# Side-chain swaps in an antibody Fv modelled against a Streptomyces acyltransferase domain

The binder, an antibody Fv, covered two helical stretches and nearby loop residues on its target, an acyltransferase domain-containing protein from Streptomyces. All structures and binding outcomes here were computed, and none was measured. Residues are numbered sequentially along each chain.

Target sequence: MALAGRGGMVSVGLDAEGAAGLAGRWPGRVSVAAVNGPVSTVVSGDADALDELMAFAQESGVRVRRIEVDYA

Starting design: VH: EVQLVESGGGLVQPGGSLRLSCAASGFTLGDYAMSWVRQAPGKGLEWVANINKDGSRTYYLDSLKGRFTISRDNAKNSLYLQMNSLRAEDTAVYYCARFLISKKTGFPPWGQGTLVTVSS VL: DIQMTQSPSSLSASVGDRVTITCRASQGIGKALAWYQQKPGKAPKLLLYAASLLWSGVPSRFSGSGSGTDFTLTISSLQPEDFATYYCQQDDIKSSTFGQGTKVEIK

Modelled complex:
């Protein structure tokens, strides 16, 4: 069951353009949330879409890290 | 320098077997999913198989399942394609390719290819 | 396997023409689509990835658009070096099927 607050954030080792291209694989479920630097971008979306994104990105040498988000 | 070099192609009779190799240099193959793609003479590009970075999952064009096996040996920085029960329609140039997600590397995503000819 | 269908299969054009090639996926693929250029006797060259992003060294006259099932490659002003065959590809580890190709010939 997907509940409110089951979203998440993932830091990706891509620029904003590359991160938007990656997020576009999950239309309506993942989008760019923040640009932290020229090779550091945050995407946000459904937890399960972000799990798929992380698995995909790791297979192509892209650094990814789940960001802990406190909804409490 | 970063390279992918395919080898193991040649002339083989129908029903025969052949094992292709792809040697990576200048980067760690084990960090990437990898692909085999082929092109028959005068024909288009055809995806053959993919393998994830640790080799635990493989994916094939449906028509090739059971005859072709993709594998890797990350300790040897190498990718392989085992081809069995070869047919004339398997005649093609075979390319290995790194699975692409980022343009930050400067090397081409494909090797130069190795020719497989299946003929009596 | 996801089927990728390109249109047209071939076209004739003159230098300076605007050329448009389409690609349709049999299922939604988001923006997981690449475009390649291939000249006779050569390995394919990547032009675009993620539907619209230019690869390193690719001239800006190449552009791509689309998401889901319908995608377009556009060459805004055709140059002599652009006569080649173009392929779309679903760019996914589970399935990386190609379109059948579009040959762009000199008129």

One target helix presented Glu17, Gly21, Leu22, Gly24 and Arg25, mainly to the light chain. The other ran from Ala55 to Ser60 and, with the following Gly61 and Val62, faced mainly the heavy chain. Each trial was built on, and compared with, the best design so far.

## Trial 1

Asparagine in place of heavy Ser102, with phenylalanine in place of light Leu53, was predicted to be harmful. Ser102, in CDR-H3, had grazed target Leu14, while Leu53, in CDR-L2, had rested against target Glu17. The variant could not be placed reliably on the target, so the fate of those contacts was unknown.

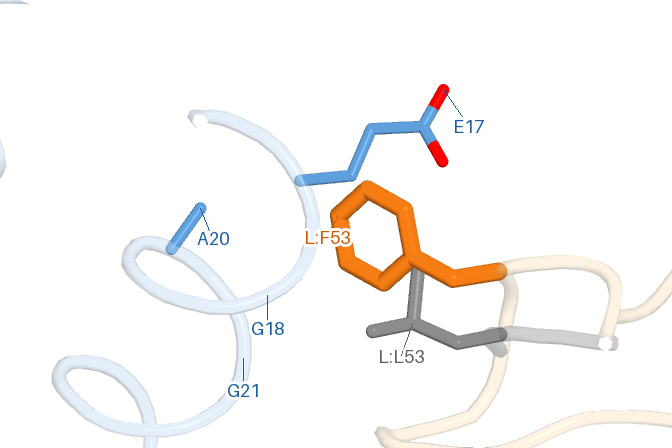
Phenylalanine in place of light Leu53 near target Glu17 and Gly21, with the old side chain gray, the new one orange and target residues blue. The close-ups each come from a single predicted structure, whose polar contacts are dashed; the text counts only contacts that most of the models share.

## Trial 2

Aspartate in place of heavy Lys53 and methionine in place of heavy Ser102 came out behind in the prediction. Lys53, in CDR-H2, had lain against target Gln58 and Glu59 and hydrogen-bonded to both. An acid beside Glu59 might be repelled, although no dependable model of the complex emerged to show this.

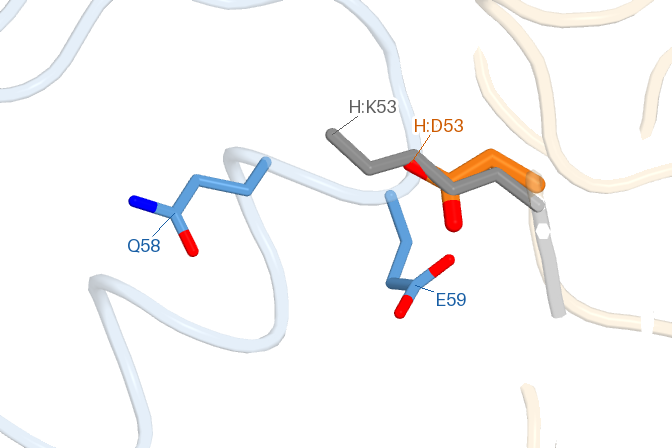
Aspartate in place of heavy Lys53, overlaid on the earlier pose beside target Gln58 and Glu59.

## Trial 3

With methionine in place of heavy Phe99 and phenylalanine in place of light Asp92, the design ranked lower. Phe99, in CDR-H3, had packed against target Phe56, which Asp92, in CDR-L3, only brushed. Losing an aromatic pairing may have mattered, but the variant's position was too uncertain to tell.

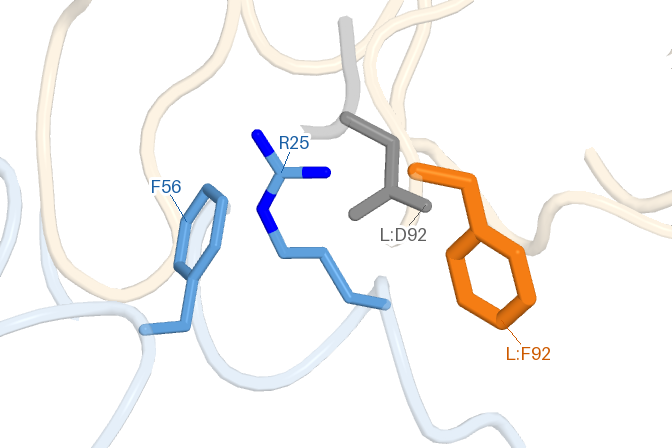
Phenylalanine in place of light Asp92, overlaid on the earlier pose near target Arg25 and Phe56.

## Trial 4

Tyrosine in place of heavy Arg57, together with valine in place of heavy Ile101, was expected to hurt. Arg57 had no lasting contact, whereas Ile101, in CDR-H3, had covered a largely nonpolar patch of target Leu22, Phe56, Ala57, Ser60 and Val62. Valine, a carbon shorter, might fill it less well, though no trustworthy binding mode was found.

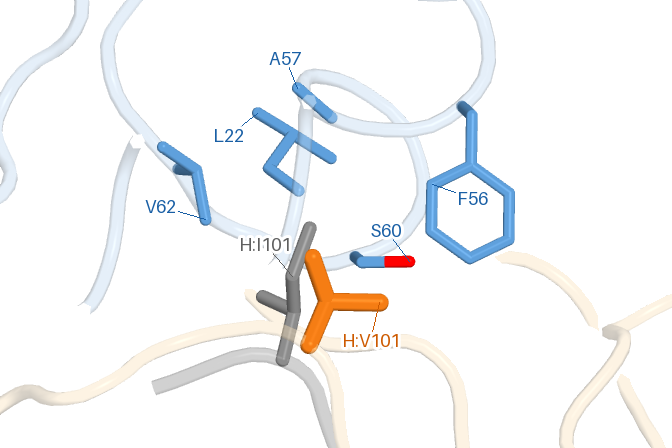
Valine in place of heavy Ile101, with target Leu22, Phe56, Ala57, Ser60 and Val62.

## Trial 5

For aspartate in place of heavy Phe99 and tyrosine in place of heavy Ser102, the predicted effect was negative. The first swap put a charge where a ring had met target Phe56, and the second added bulk near target Leu14. Either could have interfered, and the complex was not modelled with confidence.

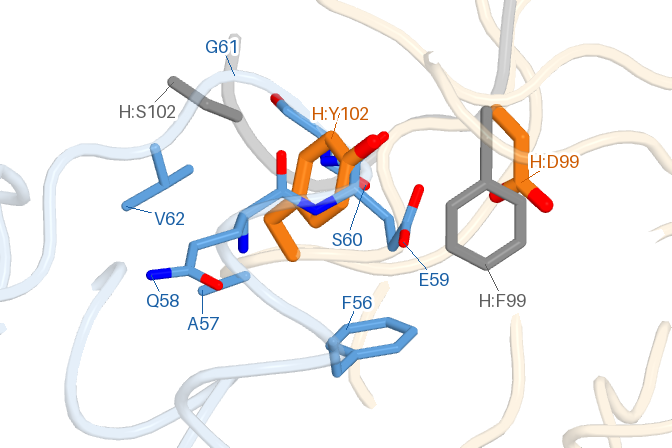
Tyrosine in place of heavy Ser102 and aspartate in place of heavy Phe99, overlaid on the earlier pose along target Phe56 to Val62.

## Trial 6

Lysine in place of heavy Ala33 and leucine in place of light Asp91 ranked lower. Ala33, in CDR-H1, had touched target Glu59 and shared a backbone hydrogen bond with it. Asp91, in CDR-L3, had formed a salt bridge with target Arg25, which leucine cannot do. That loss was a plausible cause, but the variant's placement remained unresolved.

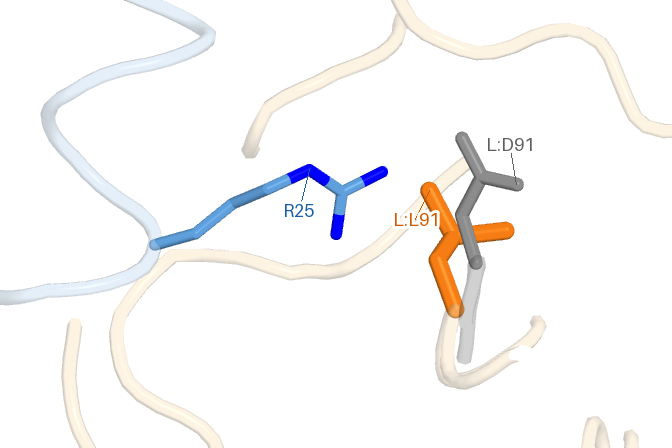
Leucine in place of light Asp91, overlaid on the earlier pose beside target Arg25.

## Trial 7

Lysine in place of heavy Arg57, paired with glutamate in place of heavy Phe99, was predicted to be harmful, and the starting design stayed the best so far. No reliable complex was obtained. The first swap conserved a charge at a position without steady contact, so suspicion fell more on the acid replacing the ring beside target Phe56.

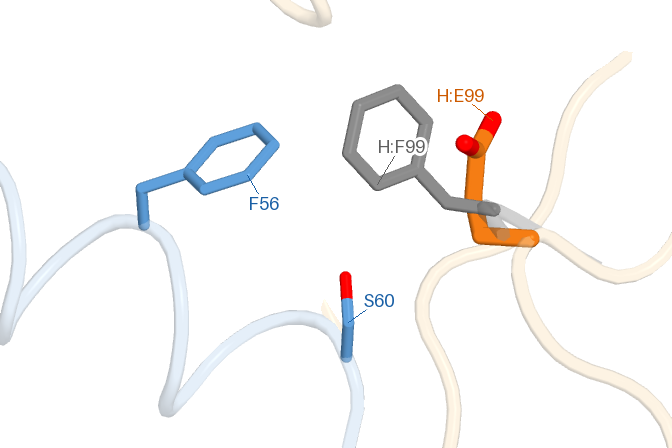
Glutamate in place of heavy Phe99, overlaid on the earlier pose near target Phe56 and Ser60.

## Trial 8

Leucine in place of heavy Ser102 and threonine in place of light Lys31 came out far ahead in the prediction, and both were carried forward. Where serine had only skimmed target Leu14, leucine covered target Leu22, Phe56, Ala57, Ser60 and Val62. CDR-H3 appeared to shift, since heavy Ile101 gave up Phe56, Ala57 and Ser60 while heavy Leu100 gained Phe56.

In CDR-L1, Thr31 kept lysine's packing and backbone hydrogen bond with target Gly24, and added a hydrogen bond to the backbone of target Gly21. Burying leucine and supplying a short hydroxyl-bearing side chain could both have contributed.

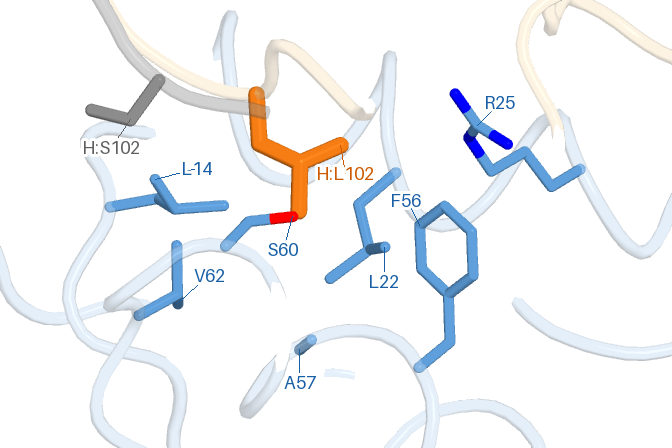
Leucine in place of heavy Ser102, with target residues including Leu22, Phe56, Ala57, Ser60 and Val62.

## Trial 9

Leucine in place of heavy Asn52, with lysine in place of light Ile29, was expected to help, and this became the best design so far. In CDR-H2, asparagine had scarcely reached target Glu59, whereas leucine packed against it, perhaps along the nonpolar stem of the glutamate. Lys29 made a faint new contact with target Arg25, and light Ile93 gained packing on target Phe56. The swaps were not tested separately.

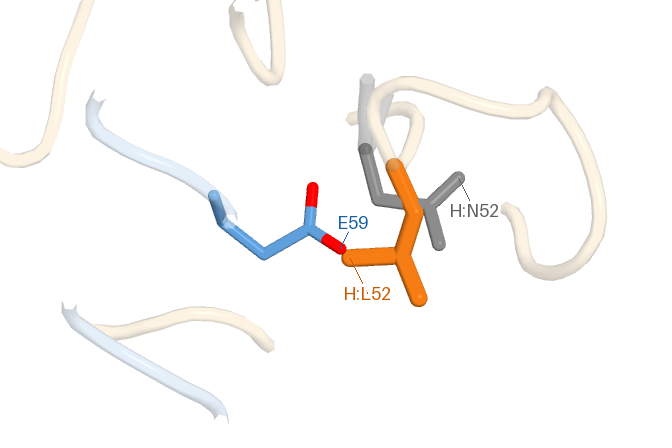
Leucine in place of heavy Asn52, beside target Glu59.

## Trial 10

The design ranked lower with tyrosine in place of heavy Ala33 and proline in place of heavy Leu102. Tyr33 preserved alanine's contacts with target Glu59. Proline, however, reached only target Leu14 and Val62, leaving most of leucine's patch. Heavy Leu100 also lost its packing on target Phe56 and its backbone hydrogen bond to target Ser60, suggesting that the rigid proline had reshaped the loop.

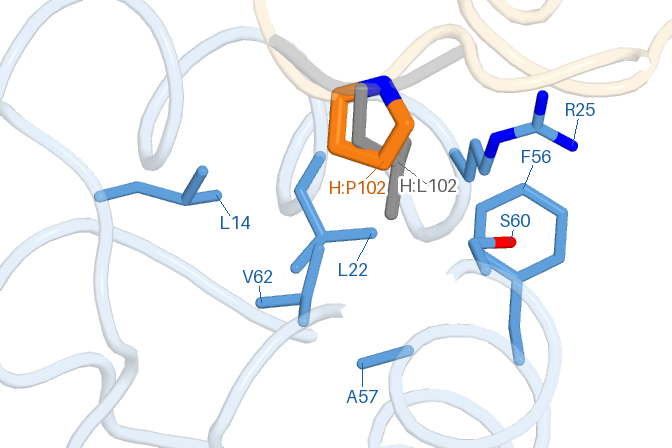
Proline in place of heavy Leu102, with target residues including Leu14, Leu22, Phe56 and Val62.

## Trial 11

Phenylalanine in place of heavy Leu52 and glutamate in place of light Gly30 had a strongly negative predicted effect. Leu52 had packed against target Glu59, and Gly30, in CDR-L1, had lightly touched target Gly24 and Pro27. Either larger side chain might have crowded the interface, but the modelling settled on no credible arrangement.

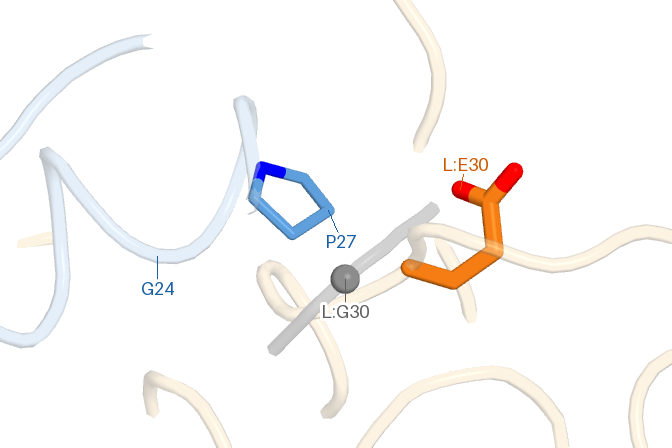
Glutamate in place of light Gly30, overlaid on the earlier pose near target Gly24 and Pro27.

## Trial 12

Methionine in place of heavy Leu52, with arginine in place of light Ile93, came out behind in the prediction. Met52 still lay against target Glu59, and Arg93, in CDR-L3, still lay against target Phe56. Nearby, light Asp91 lost its backbone hydrogen bond to target Arg25. The contacts otherwise offered little explanation.

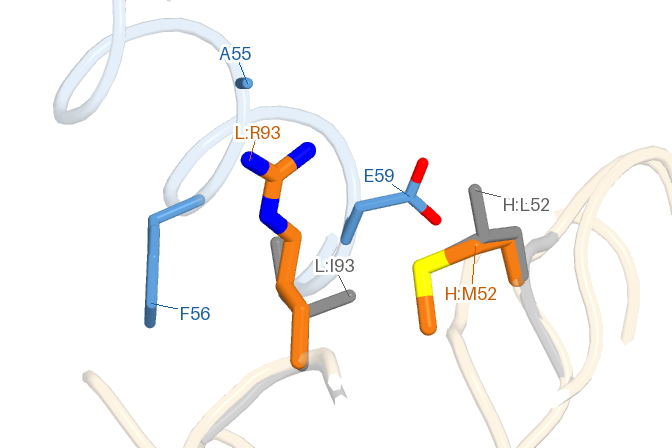
Arginine in place of light Ile93 and methionine in place of heavy Leu52, with target Ala55, Phe56 and Glu59.

## Trial 13

Leucine in place of heavy Tyr32 and aspartate in place of light Thr31 ranked far lower. Tyr32, in CDR-H1, had spanned target Ser60 and Gly61, but leucine met only Ser60. Asp31 lost threonine's hydrogen bonds to target Gly21 and Gly24, possibly because a carboxylate cannot donate to backbone carbonyls. The salt bridge from light Asp91 to target Arg25 also disappeared, as did the packing of heavy Lys53 on target Gln58.

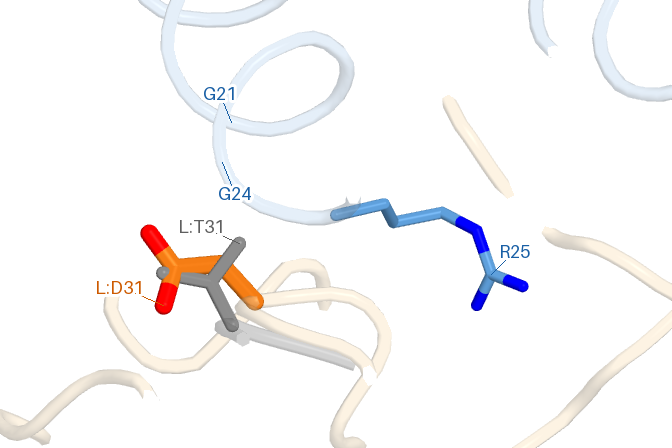
Aspartate in place of light Thr31, near target Gly21, Gly24 and Arg25.

## Trial 14

Isoleucine in place of heavy Tyr32, with glutamate in place of heavy Lys103, was expected to hurt substantially. Like leucine, isoleucine kept target Ser60 but missed Gly61, hinting that a flat ring suited this spot better. In CDR-H3, Lys103 had leaned on target Leu14 and Val62, whereas the shorter, acidic glutamate held no steady contact.

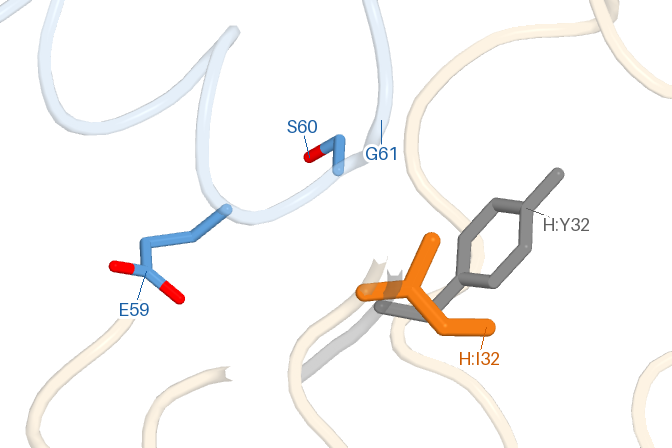
Isoleucine in place of heavy Tyr32, with target Glu59, Ser60 and Gly61.

## Trial 15

Leucine in place of heavy Ala33 and aspartate in place of heavy Phe107 were together predicted to be helpful, and both were kept. Leu33 retained alanine's packing and backbone hydrogen bond with target Glu59, while neither residue at heavy 107 steadily touched the target. Heavy Leu102 gained target Leu14, but heavy Lys103 lost target Val62, and light Thr31 lost its bond to target Gly21 and its packing on Gly24. These mixed changes did not clearly account for the gain.

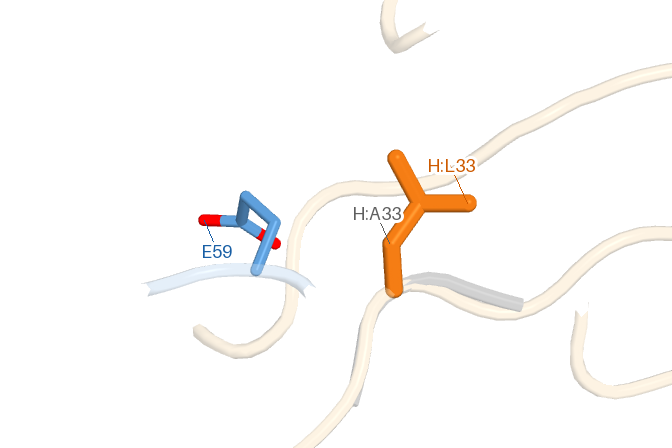
Leucine in place of heavy Ala33, beside target Glu59.

## Trial 16

The predicted effect of arginine in place of heavy Lys53 and glutamate in place of heavy Leu102 was negative. Arg53 kept lysine's contacts and added a salt bridge with target Glu59. Glu102, however, left the nonpolar patch and only grazed target Leu14, while heavy Asp31 lost its backbone hydrogen bond with target Gly61. Burying a charge is costly, and the vacated patch probably outweighed any benefit from the salt bridge.

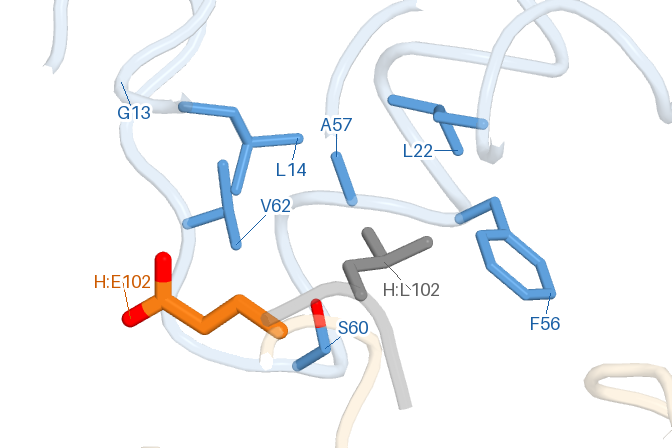
Glutamate in place of heavy Leu102, with target residues including Leu14, Leu22, Phe56 and Val62.

## Trial 17

Serine in place of light Gly30 and isoleucine in place of light Thr31 came out far behind in the prediction. Gly30 had brushed target Gly24, Arg25 and Pro27, whereas serine brushed only Arg25. Ile31 lost threonine's hydrogen bonds to the Gly24 backbone and made no stable contact. The added bulk or missing hydroxyl may have pushed CDR-L1 off the helix.

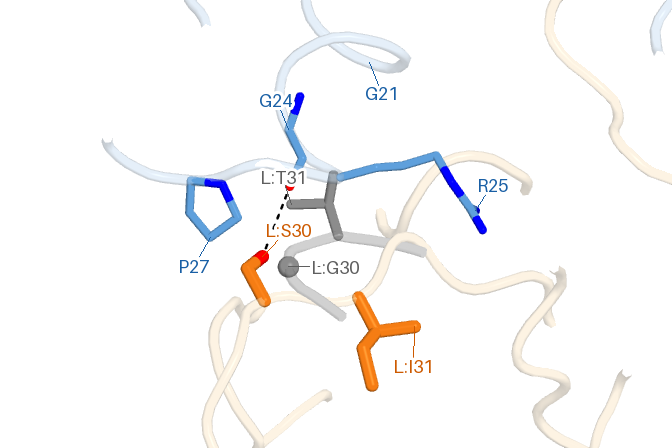
Serine in place of light Gly30 and isoleucine in place of light Thr31, with target Gly21, Gly24, Arg25 and Pro27.

## The resulting design

The best design overall came from trial 15. It carried heavy Leu33, Leu52, Leu102 and Asp107 with light Lys29 and Thr31, ranked far higher than the start, and had a confidently predicted interface.

Final design: VH: EVQLVESGGGLVQPGGSLRLSCAASGFTLGDYLMSWVRQAPGKGLEWVANILKDGSRTYYLDSLKGRFTISRDNAKNSLYLQMNSLRAEDTAVYYCARFLILKKTGDPPWGQGTLVTVSS VL: DIQMTQSPSSLSASVGDRVTITCRASQGKGTALAWYQQKPGKAPKLLLYAASLLWSGVPSRFSGSGSGTDFTLTISSLQPEDFATYYCQQDDIKSSTFGQGTKVEIK

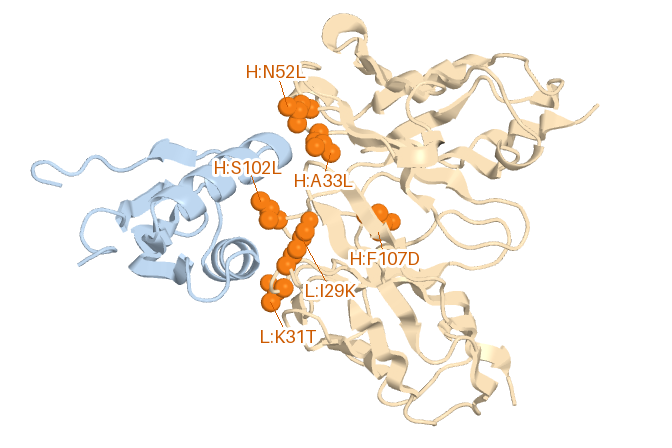
The whole final complex, with the target pale blue, the binder pale orange and side chains that differ from the start as orange spheres.

## What the predictions favored on this target

Because every swap had a partner, these preferences are inferences. The predictions favored leucine at heavy 102 to fill the patch of target Leu14, Leu22, Phe56, Ala57, Ser60 and Val62, flanked by heavy Leu100 and Lys103, with light Ile93 also on Phe56. Around target Glu59, they favored leucines at heavy 33 and 52 beside a basic residue at heavy 53. Tyrosine at heavy 32 covered target Ser60 and Gly61, next to the backbone hydrogen bond from heavy Asp31.

On the other helix, they favored glycine at light 30, a small hydrogen-bonding threonine at light 31 against target Gly24, and aspartate at light 91 to pair with target Arg25.

The changes to avoid, judging from the lower-ranked pairs, were acids at heavy 53, 99, 102 or 103, proline at heavy 102, loss of the rings at heavy 32 or 99, a side chain at light 30, aspartate or isoleucine at light 31, and removal of the charge at light 91.